A phenylalanine on one of the target's helices, with lysines and glutamates on one side and valines on the other, marked the binding site. The target was a MazG putative catalytic core domain-containing NTP pyrophosphohydrolase from Sphingobacterium, and the binder was a 66-residue design with two helices. Structures were computed, and every statement about binding came from a prediction, not a measurement.

Target sequence: MQELQTKIIQWADDKGILENSDPLKQLKKTFEEVTELVCALVDKNDAEIKDAIGDVNVTLNILKRLSESGKVDGSLSNSRVFMVINWIVEIFSKVSKNKDVGIDIIRAQECLSRVAQENNLTLEDCTQSVYEIISKRSGKMENGVFVKDDVPPRKPKTPRKPKEPEQ

Starting binder: SEEELREYKELVAFYEGTEPEIDAEIAKRPPDSDDAITYREIKAQVVRMINKLRPKIRELEVALAQ

The predicted pose of the binder on its target:
């Protein structure tokens, strides 16, 4: 997991996220991805659950770096998606008050790992899967947030047929 | 299941309690400010999640009452 975290941070740096974003803007991405996770869980869509868990964790790793949070050691055994969101809201409150969020991010990631396990996944596999997708993605920074170019989402299906000429 | 229903209800209540905090942060800032825009986008995701969960809660309540 440490090597994967390093790769994600390097990707974020390469894309200008570390220079041009801030914790609040990255937290917006975290709220977006955890909402997708809830949607996937409600819909019982296993592929989307895996993608969403990875997406949330990528945003949490970047948020951790942008917050300059130190290494923390701690454990929390409650593993429900409610607890992931509980920690994300705590992070929201602390970011809004310019408080340190390092421990809260670690707690959120611990709970997210448990959500992965409940779905017969590991947090590492979910995160690796998303990293492999984003490492090939093009895009640009807009208003402190990385906006991907208009590339179709990765799904287990064949590419759509090309139509030529299109215009 | 009863556990899913309880969890979804707790999530909705928790997010509903978060909305005033987001509104307070928006109110502290000029409406066109970058931070106010970002807080409004966060609120939109909070609302979106609530709207996803409420119909599912109603479905579970009906199913468990039978």
């Amino acid at each position: 997991m440490q090597e994967l975290q390093t790769k994600i941070i390097q990707w974020a740096d390469d894309k200008g996220i570390l220079e041009n974003s801030d914790p609040l803007k990255q937290l917006k991405k975290t709220f977006e991805e955890v909402t997708e996770l809830v949607c996937a869980l409600v819909d019982k869509n296993d592929a989307e659950i895996k993608d969403a868990i990875g997406d949330v964790n990528v945003t949490l790793n970047i948020l951790k770096r942008l917050s300059e949070s130190g290494k923390v050691d701690g454990s929390l055994s409650n593993s429900r998606v409610f607890m992931v969101i509980n920690w994300i809201v705590e992070i929201f409150s602390k970011v809004s008050k310019n408080k340190d969020v390092g421990i809260d991010i670690i707690r959120a990631q611990e709970c997210l790992s448990r959500v992965a396990q409940e779905n017969n996944l590991t947090l590492e596999d979910c995160t690796q899967s998303v990293y492999e997708i984003i490492s090939k993605r093009s895009g640009k920074m807009e208003n402190g947030v990385f906006v991907k170019d208009d590339v179709p989402p990765r799904k287990p299906k064949t590419p759509r047929k090309p139509k030529e000429p299109e215009q | 299941s009863e556990e899913e229903l309880r969890e979804y209800k707790e999530l909705v209540a928790f997010y509903e309690g978060t909305e005033p905090e987001i509104d307070a942060e928006i109110a502290k800032r000029p409406p066109d400010s970058d931070d106010a825009i970002t807080y409004r986008e966060i609120k939109a995701q909070v609302v979106r999640m609530i709207n996803k969960l409420r119909p599912k809660i109603r479905e579970l309540e009906v199913a468990l009452a039978q």

The binder's second helix ran along the target from Leu24, past the central Phe31, to Val42. Its first helix covered the neighboring surface from target Arg80 to Ser96. Each step changed the binder and was compared with the baseline, the best design up to that point.

## Step 1: Pro31Asp/Asp35Thr

Binder Pro31, in the loop, had no steady contact, while Asp35 rested on target Leu24 near the like-charged Asp22. The predicted effect was a loss in affinity, and the baseline stood. Asp31 made no lasting contact, Thr35 only grazed Leu24, and binder Tyr15 left target Val89. Poorer packing or a looser loop may have outweighed any relief of charge repulsion.

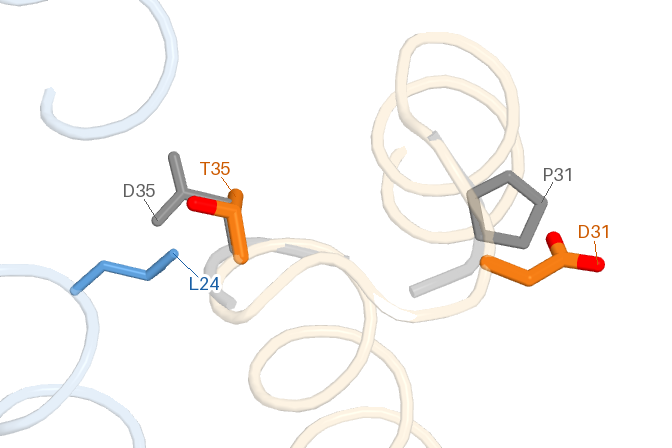
Pro31Asp/Asp35Thr with target Leu24; in the close-ups, old side chains are gray, new ones orange and target residues blue. In every panel, a dashed line is a polar contact in that particular model; the discussion ignores those that don't recur across predictions.

## Step 2: Met49Tyr

Binder Met49, on the second helix, lay against target Thr35, Val38 and Ile85. With tyrosine there, the modelled complex appeared far less stable, and the change was discarded. Tyr49 kept Thr35 and Val38 but lost Ile85, and binder Lys52 came off target Val42. A rigid ring probably fitted this space less well than a flexible chain.

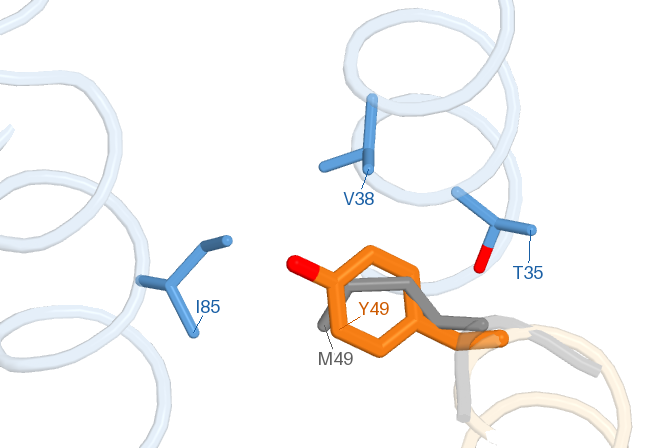
Met49Tyr with target Thr35, Val38 and Ile85.

## Step 3: Leu11Trp/Ile42Asp

Binder Leu11 touched target Phe82 and Ile85, and Ile42 touched target Lys28 and Phe31. The variant was predicted to underperform the baseline by a wide margin and was dropped. It could not be placed reliably on the target. Either a bulky indole or a carboxylate beside Phe31 could have disrupted the nonpolar packing.

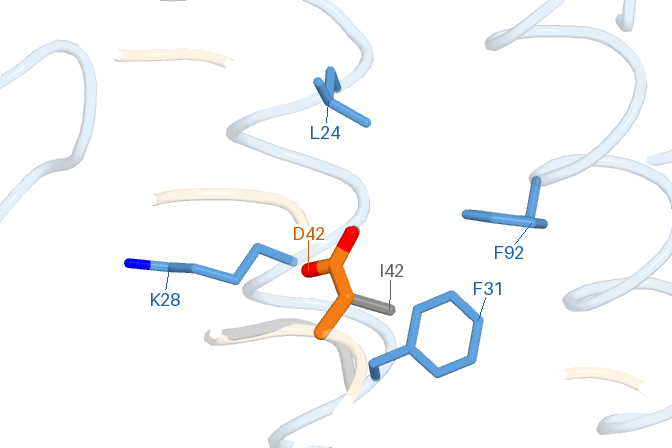
Ile42Asp, laid onto the earlier design's pose, with target Leu24, Lys28, Phe31 and Phe92.

## Step 4: Glu25Gln/Thr38Ser

Binder Glu25 met target Ser96, while Thr38 spanned target Leu24, Lys25 and Lys28. The pair left the binder weaker in the prediction and was not kept. Gln25 still met Ser96, but Ser38 reached only Leu24, and binder Glu21 lost its hydrogen bond to target Ser93. The missing threonine methyl was a plausible cause, though neither change was tested alone.

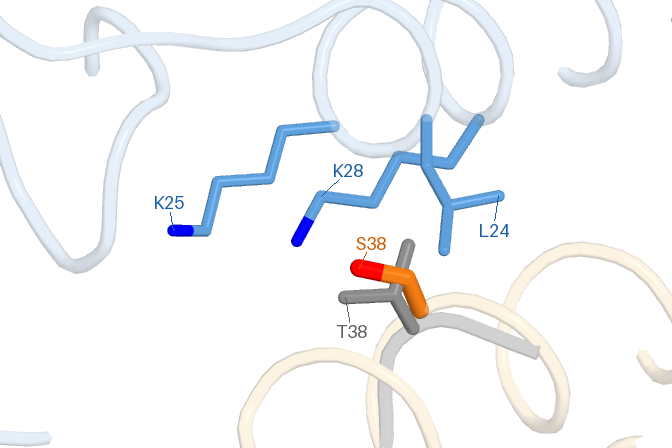
Thr38Ser with target Leu24, Lys25 and Lys28.

## Step 5: Glu7Val

Binder Glu7, early in the first helix, lay against target Arg80 and Phe82. The computed result was a loss in affinity, so glutamate stayed. Val7 had no steady partner. It was probably too short to reach these residues, and it also removed a negative charge near the arginine.

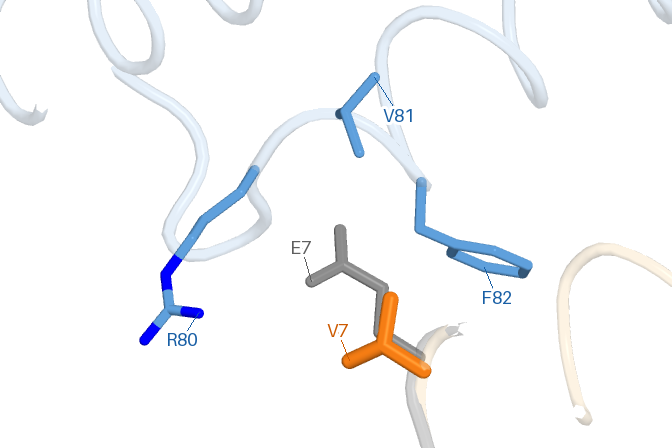
Glu7Val with target Arg80, Val81 and Phe82.

## Step 6: Glu25Ser/Lys56Leu

Binder Glu25 and Lys56 lay at opposite ends of the interface, on target Ser96 and Val42. Carrying both changes, the predicted complex appeared much less stable, and the baseline was retained. The binder's placement became uncertain, so contacts offered no explanation. Both changes removed a long, charged side chain, and either may have mattered.

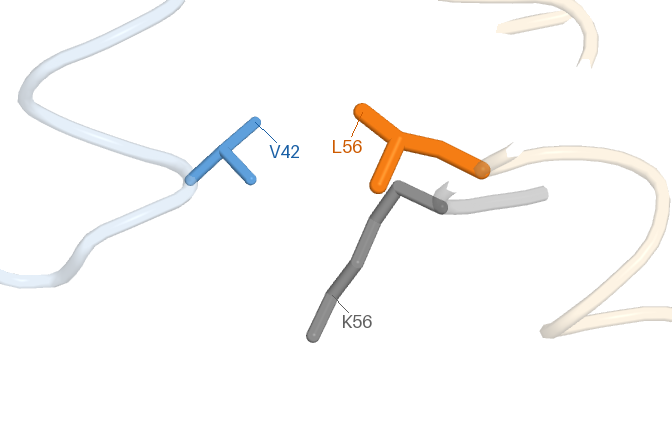
Lys56Leu with target Val42.

## Step 7: Ile42Val/Leu53Ser

Binder Ile42 sat on target Lys28 and Phe31, and Leu53 on target Val38. The variant fell far short of the baseline in predicted binding and was set aside. No dependable binding geometry emerged. Shrinking two nonpolar side chains on the same helix face may have left too little surface to hold it in place.

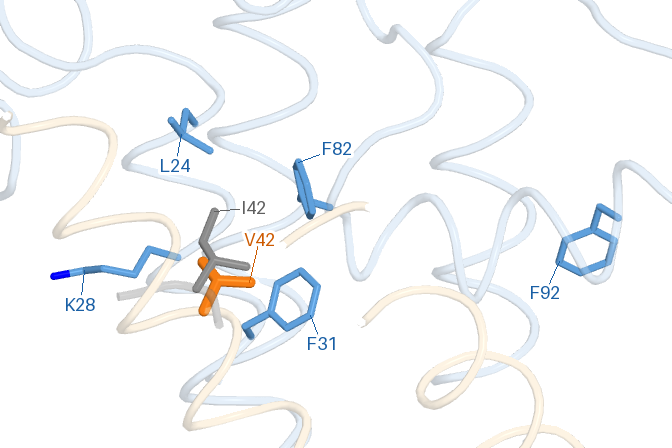
Ile42Val with target Leu24, Lys28, Phe31, Phe82 and Phe92.

## Step 8: Gln45Phe/Arg48Lys

Binder Gln45 lay over target Phe31 and Glu32, while Arg48 touched target Thr35 and formed a salt bridge with Glu36. These changes made a stronger predicted binder, which became the baseline. Phe45 kept the glutamine's partners and gained a backbone hydrogen bond to Thr35, and Lys48 preserved the arginine's contacts. Binder Glu21 reached target Phe92, while Tyr15 left target Val89. Aromatic packing against Phe31 was a likely contributor, but the two changes were not separated.

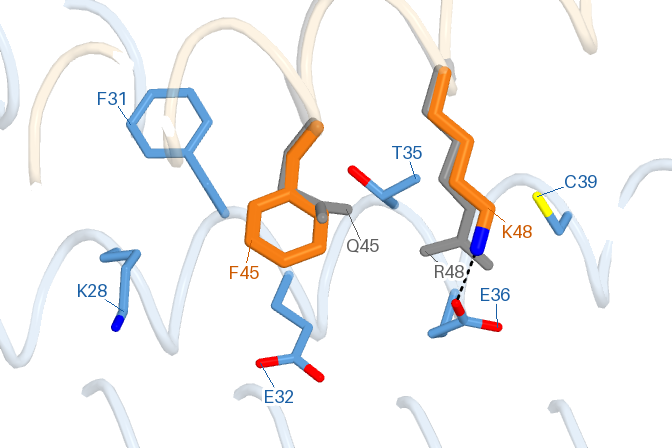
Gln45Phe/Arg48Lys with target Lys28, Phe31, Glu32, Thr35, Glu36 and Cys39.

## Step 9: Tyr15Leu

Binder Tyr15 extended from the first helix to target Phe31 and Ile85. The prediction indicated a gain in affinity, and leucine joined the baseline. Leu15 itself only brushed Ile85. However, binder Phe14, Glu25 and Phe45 gained packing on target Val89, Phe92 and Thr35, respectively, while binder Tyr8, Glu10 and Thr18 each lost a contact. The smaller side chain may have relieved crowding near Phe31 and let its neighbors settle.

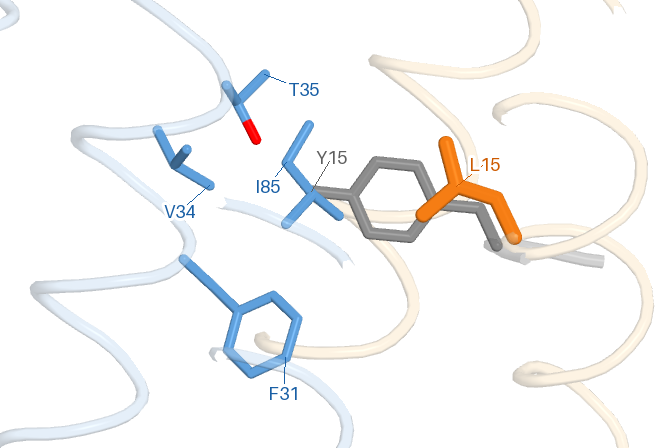
Tyr15Leu with target Phe31, Val34, Thr35 and Ile85.

## Step 10: Phe14Asn/Ser33Asp

Binder Phe14 covered target Asn86 and Val89, whereas Ser33, in the loop, had no steady partner. The modelled complex appeared about as stable as the baseline, and neither change was adopted. Asn14 hydrogen-bonded to Asn86, and Asp33 stayed unengaged. The new bond, with added packing by binder Leu15 and Thr18, may have compensated for the lost ring.

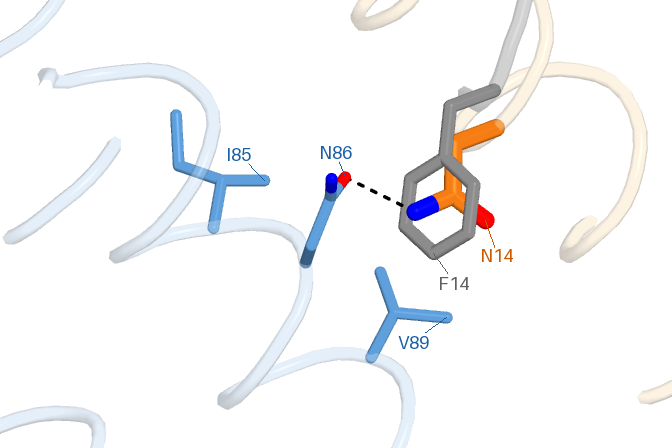
Phe14Asn with target Ile85, Asn86 and Val89.

## Step 11: Glu21Met/Glu25Arg

Binder Glu21 skimmed target Phe92, and Glu25 lay on Phe92 and Ser96. The variant underperformed the baseline in the prediction and was discarded. Met21 packed on target Phe92 and Ser93, and Arg25 hydrogen-bonded to Ser93 and Ser96. However, the arginine came close to target Lys97, and binder Tyr39 lost its hydrogen bond to Ser96. Charge repulsion may have outweighed the added contacts.

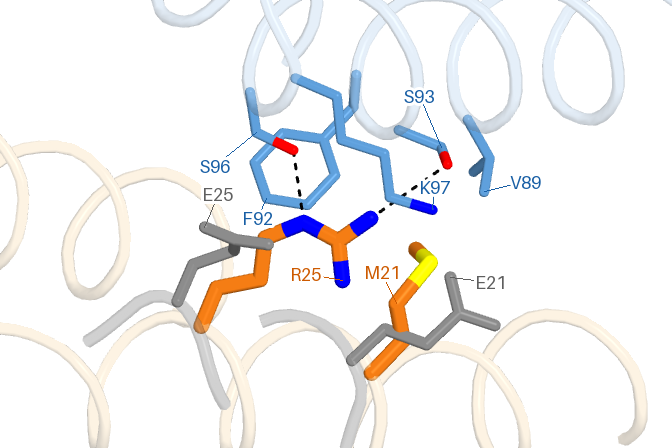
Glu21Met/Glu25Arg with target Val89, Phe92, Ser93, Ser96 and Lys97.

## Step 12: Phe14Trp/Leu53Tyr

Binder Phe14 rested on target Asn86 and Val89, and Leu53 on target Val38. The changes left a much weaker predicted binder and were not carried forward. Its position on the target was unresolved. The larger indole or the tyrosine hydroxyl may have been hard to accommodate, but the responsible change could not be identified.

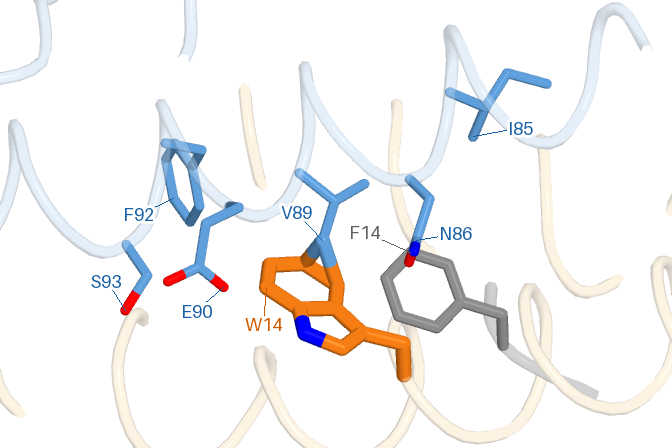
Phe14Trp with target Ile85, Asn86, Val89, Glu90, Phe92 and Ser93.

## Step 13: Leu53Phe

Binder Leu53, late in the second helix, touched target Val38. There was probably no real difference in computed affinity, so leucine remained. Phe53 reached target Val38, Val42, Phe82 and Ile85, yet the wider contact brought no clear benefit. Since a ring fitted here, aromatic bulk at this position alone was unlikely to explain step 12.

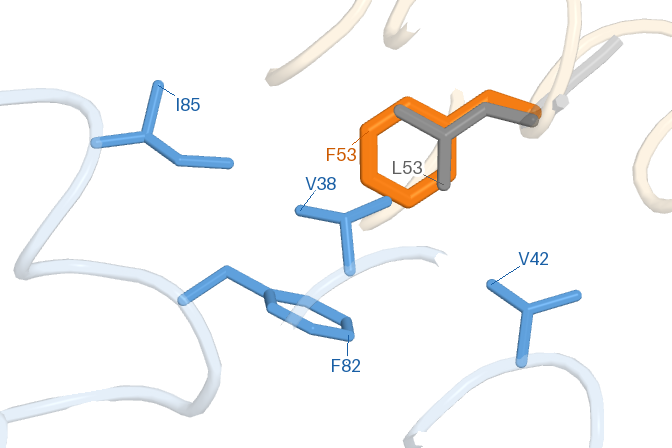
Leu53Phe with target Val38, Val42, Phe82 and Ile85.

## Step 14: Glu4Lys/Tyr39Phe

Binder Glu4 formed a salt bridge with target Lys44, while Tyr39 packed on target Leu24 and Phe92 and hydrogen-bonded to Ser96. With both changes, the predicted complex appeared about equally stable, and the baseline stood. Lys4 only grazed target Phe82, and Phe39 kept the ring contacts. The lost polar interactions may have been worth little, or were offset by new packing from binder Glu7 and Ile42.

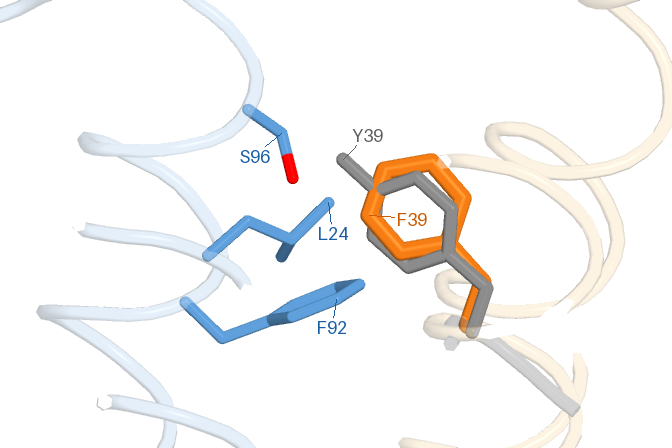
Tyr39Phe with target Leu24, Phe92 and Ser96.

## Step 15: Ile42Trp/Phe45Asn

Binder Ile42 and Phe45 both touched target Phe31, with Ile42 also on Lys28 and Phe45 on Glu32 and Thr35. The variant was predicted to bind far more weakly than the baseline and was dropped. Trp42 left Lys28 and reached target Ile88, Val89 and Phe92, while binder Ile22 and Glu25 came off Phe92. Asn45 kept its neighbors but lacked the backbone hydrogen bond. The indole may have displaced the first helix, and removing the ring at 45 may have added to the cost.

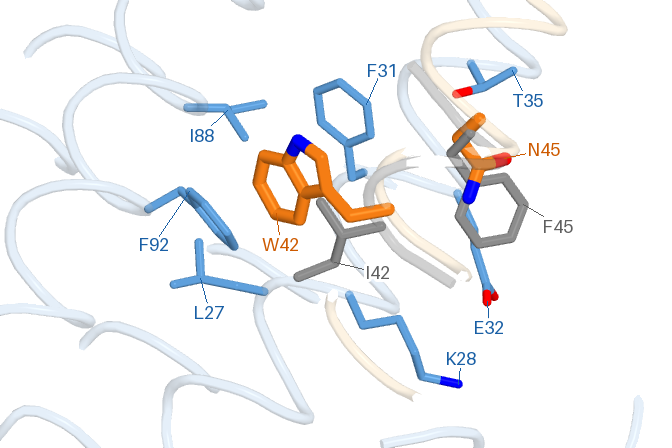
Ile42Trp/Phe45Asn with target Leu27, Lys28, Phe31, Glu32, Thr35, Ile88 and Phe92.

## Step 16: Glu41Asp

Binder Glu41 packed against target Lys28 and formed a salt bridge with it. Aspartate left the binder about equally good in the prediction and was not adopted. Asp41 kept both interactions, probably because the flexible lysine could meet a shorter acid.

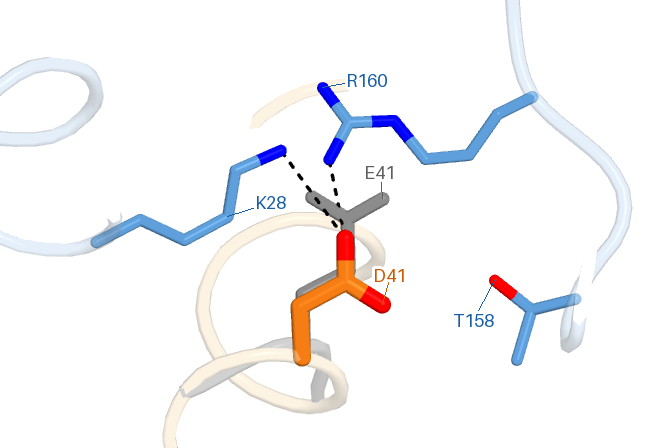
Glu41Asp with target Lys28, Thr158 and Arg160.

## Step 17: Tyr8Val/Phe14Asn

Binder Tyr8 lightly touched target Leu41 and Val42, and Phe14 covered target Asn86 and Val89. Predicted affinity was essentially unchanged, as was the baseline. Val8 packed on target Phe82, and Asn14 again hydrogen-bonded to Asn86. Gains and losses elsewhere appeared to balance. Together with step 10, this suggested that position 14 did not require a ring.

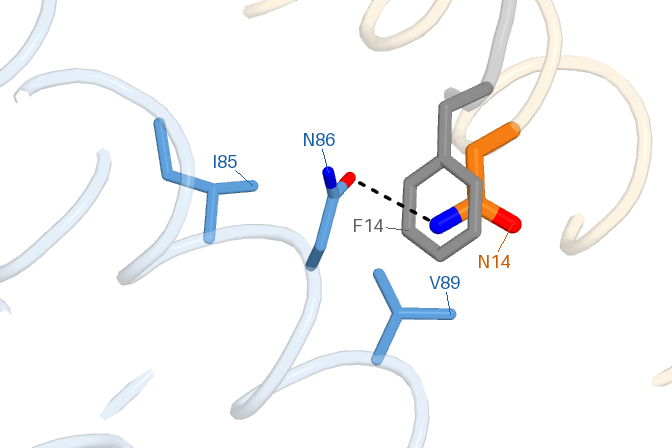
Phe14Asn with target Ile85, Asn86 and Val89.

## Step 18: Met49Leu

Binder Met49 now lay against target Val34, Thr35 and Val38. Carrying leucine, the modelled complex appeared less stable, and methionine was retained. Leu49 missed Val34, and binder Phe45 and Glu25 lost packing on target Thr35 and Phe92, respectively. As with tyrosine, the likely problem was shape, since methionine's long, unbranched chain could reach where branched or rigid ones could not.

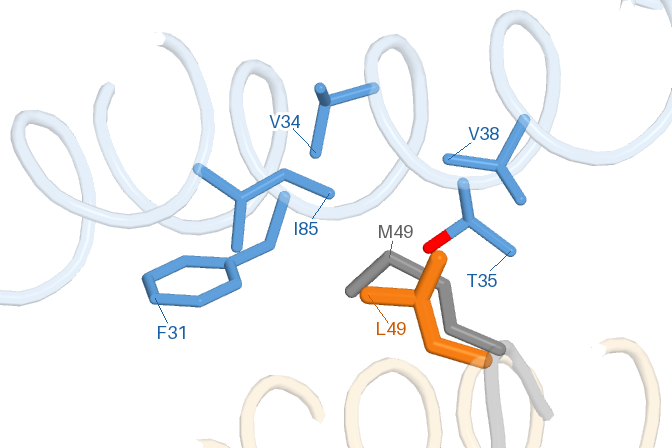
Met49Leu with target Phe31, Val34, Thr35, Val38 and Ile85.

## What the predictions favored

The best design came from step 9 and carried Tyr15Leu/Gln45Phe/Arg48Lys. It was predicted to bind far better than the starting design, with a confidently modelled interface.

Final binder: SEEELREYKELVAFLEGTEPEIDAEIAKRPPDSDDAITYREIKAFVVKMINKLRPKIRELEVALAQ

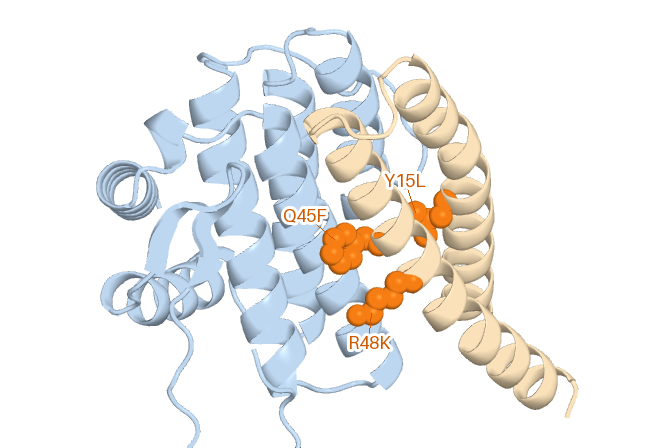
The final complex, with the target pale blue, the binder pale orange and side chains differing from the start as orange spheres.

The predictions favored a closely fitted nonpolar face on the second helix: binder Ile42, Phe45 and Val46 around target Phe31, followed by Met49 and Leu53 toward target Val38. Single changes gave the clearest guidance. They favored methionine at 49, leucine over tyrosine at 15, and glutamate over valine at 7, and they allowed leucine or phenylalanine at 53. The support for Ile42 and Phe45 came only from paired changes.

Around this core, binder Thr38 and Tyr39 covered target Leu24, while Leu11, Phe14 and Ile22 met target Ile85, Val89 and Phe92. Complementary charges lined the edge, with binder Glu41, Lys48 and Lys52 paired to target Lys28, Glu36 and Asp43. Either acid served at 41, and variants with asparagine at 14 or phenylalanine at 39 held level.

The predictions disfavored a rigid ring at 49 and, within paired changes, a smaller, charged or much larger residue at 42, a hydroxyl-bearing residue at 53, and replacement of Glu25, including by a positive charge near target Lys97. Additional contacts did not by themselves improve predicted binding; fit around target Phe31 appeared to matter more.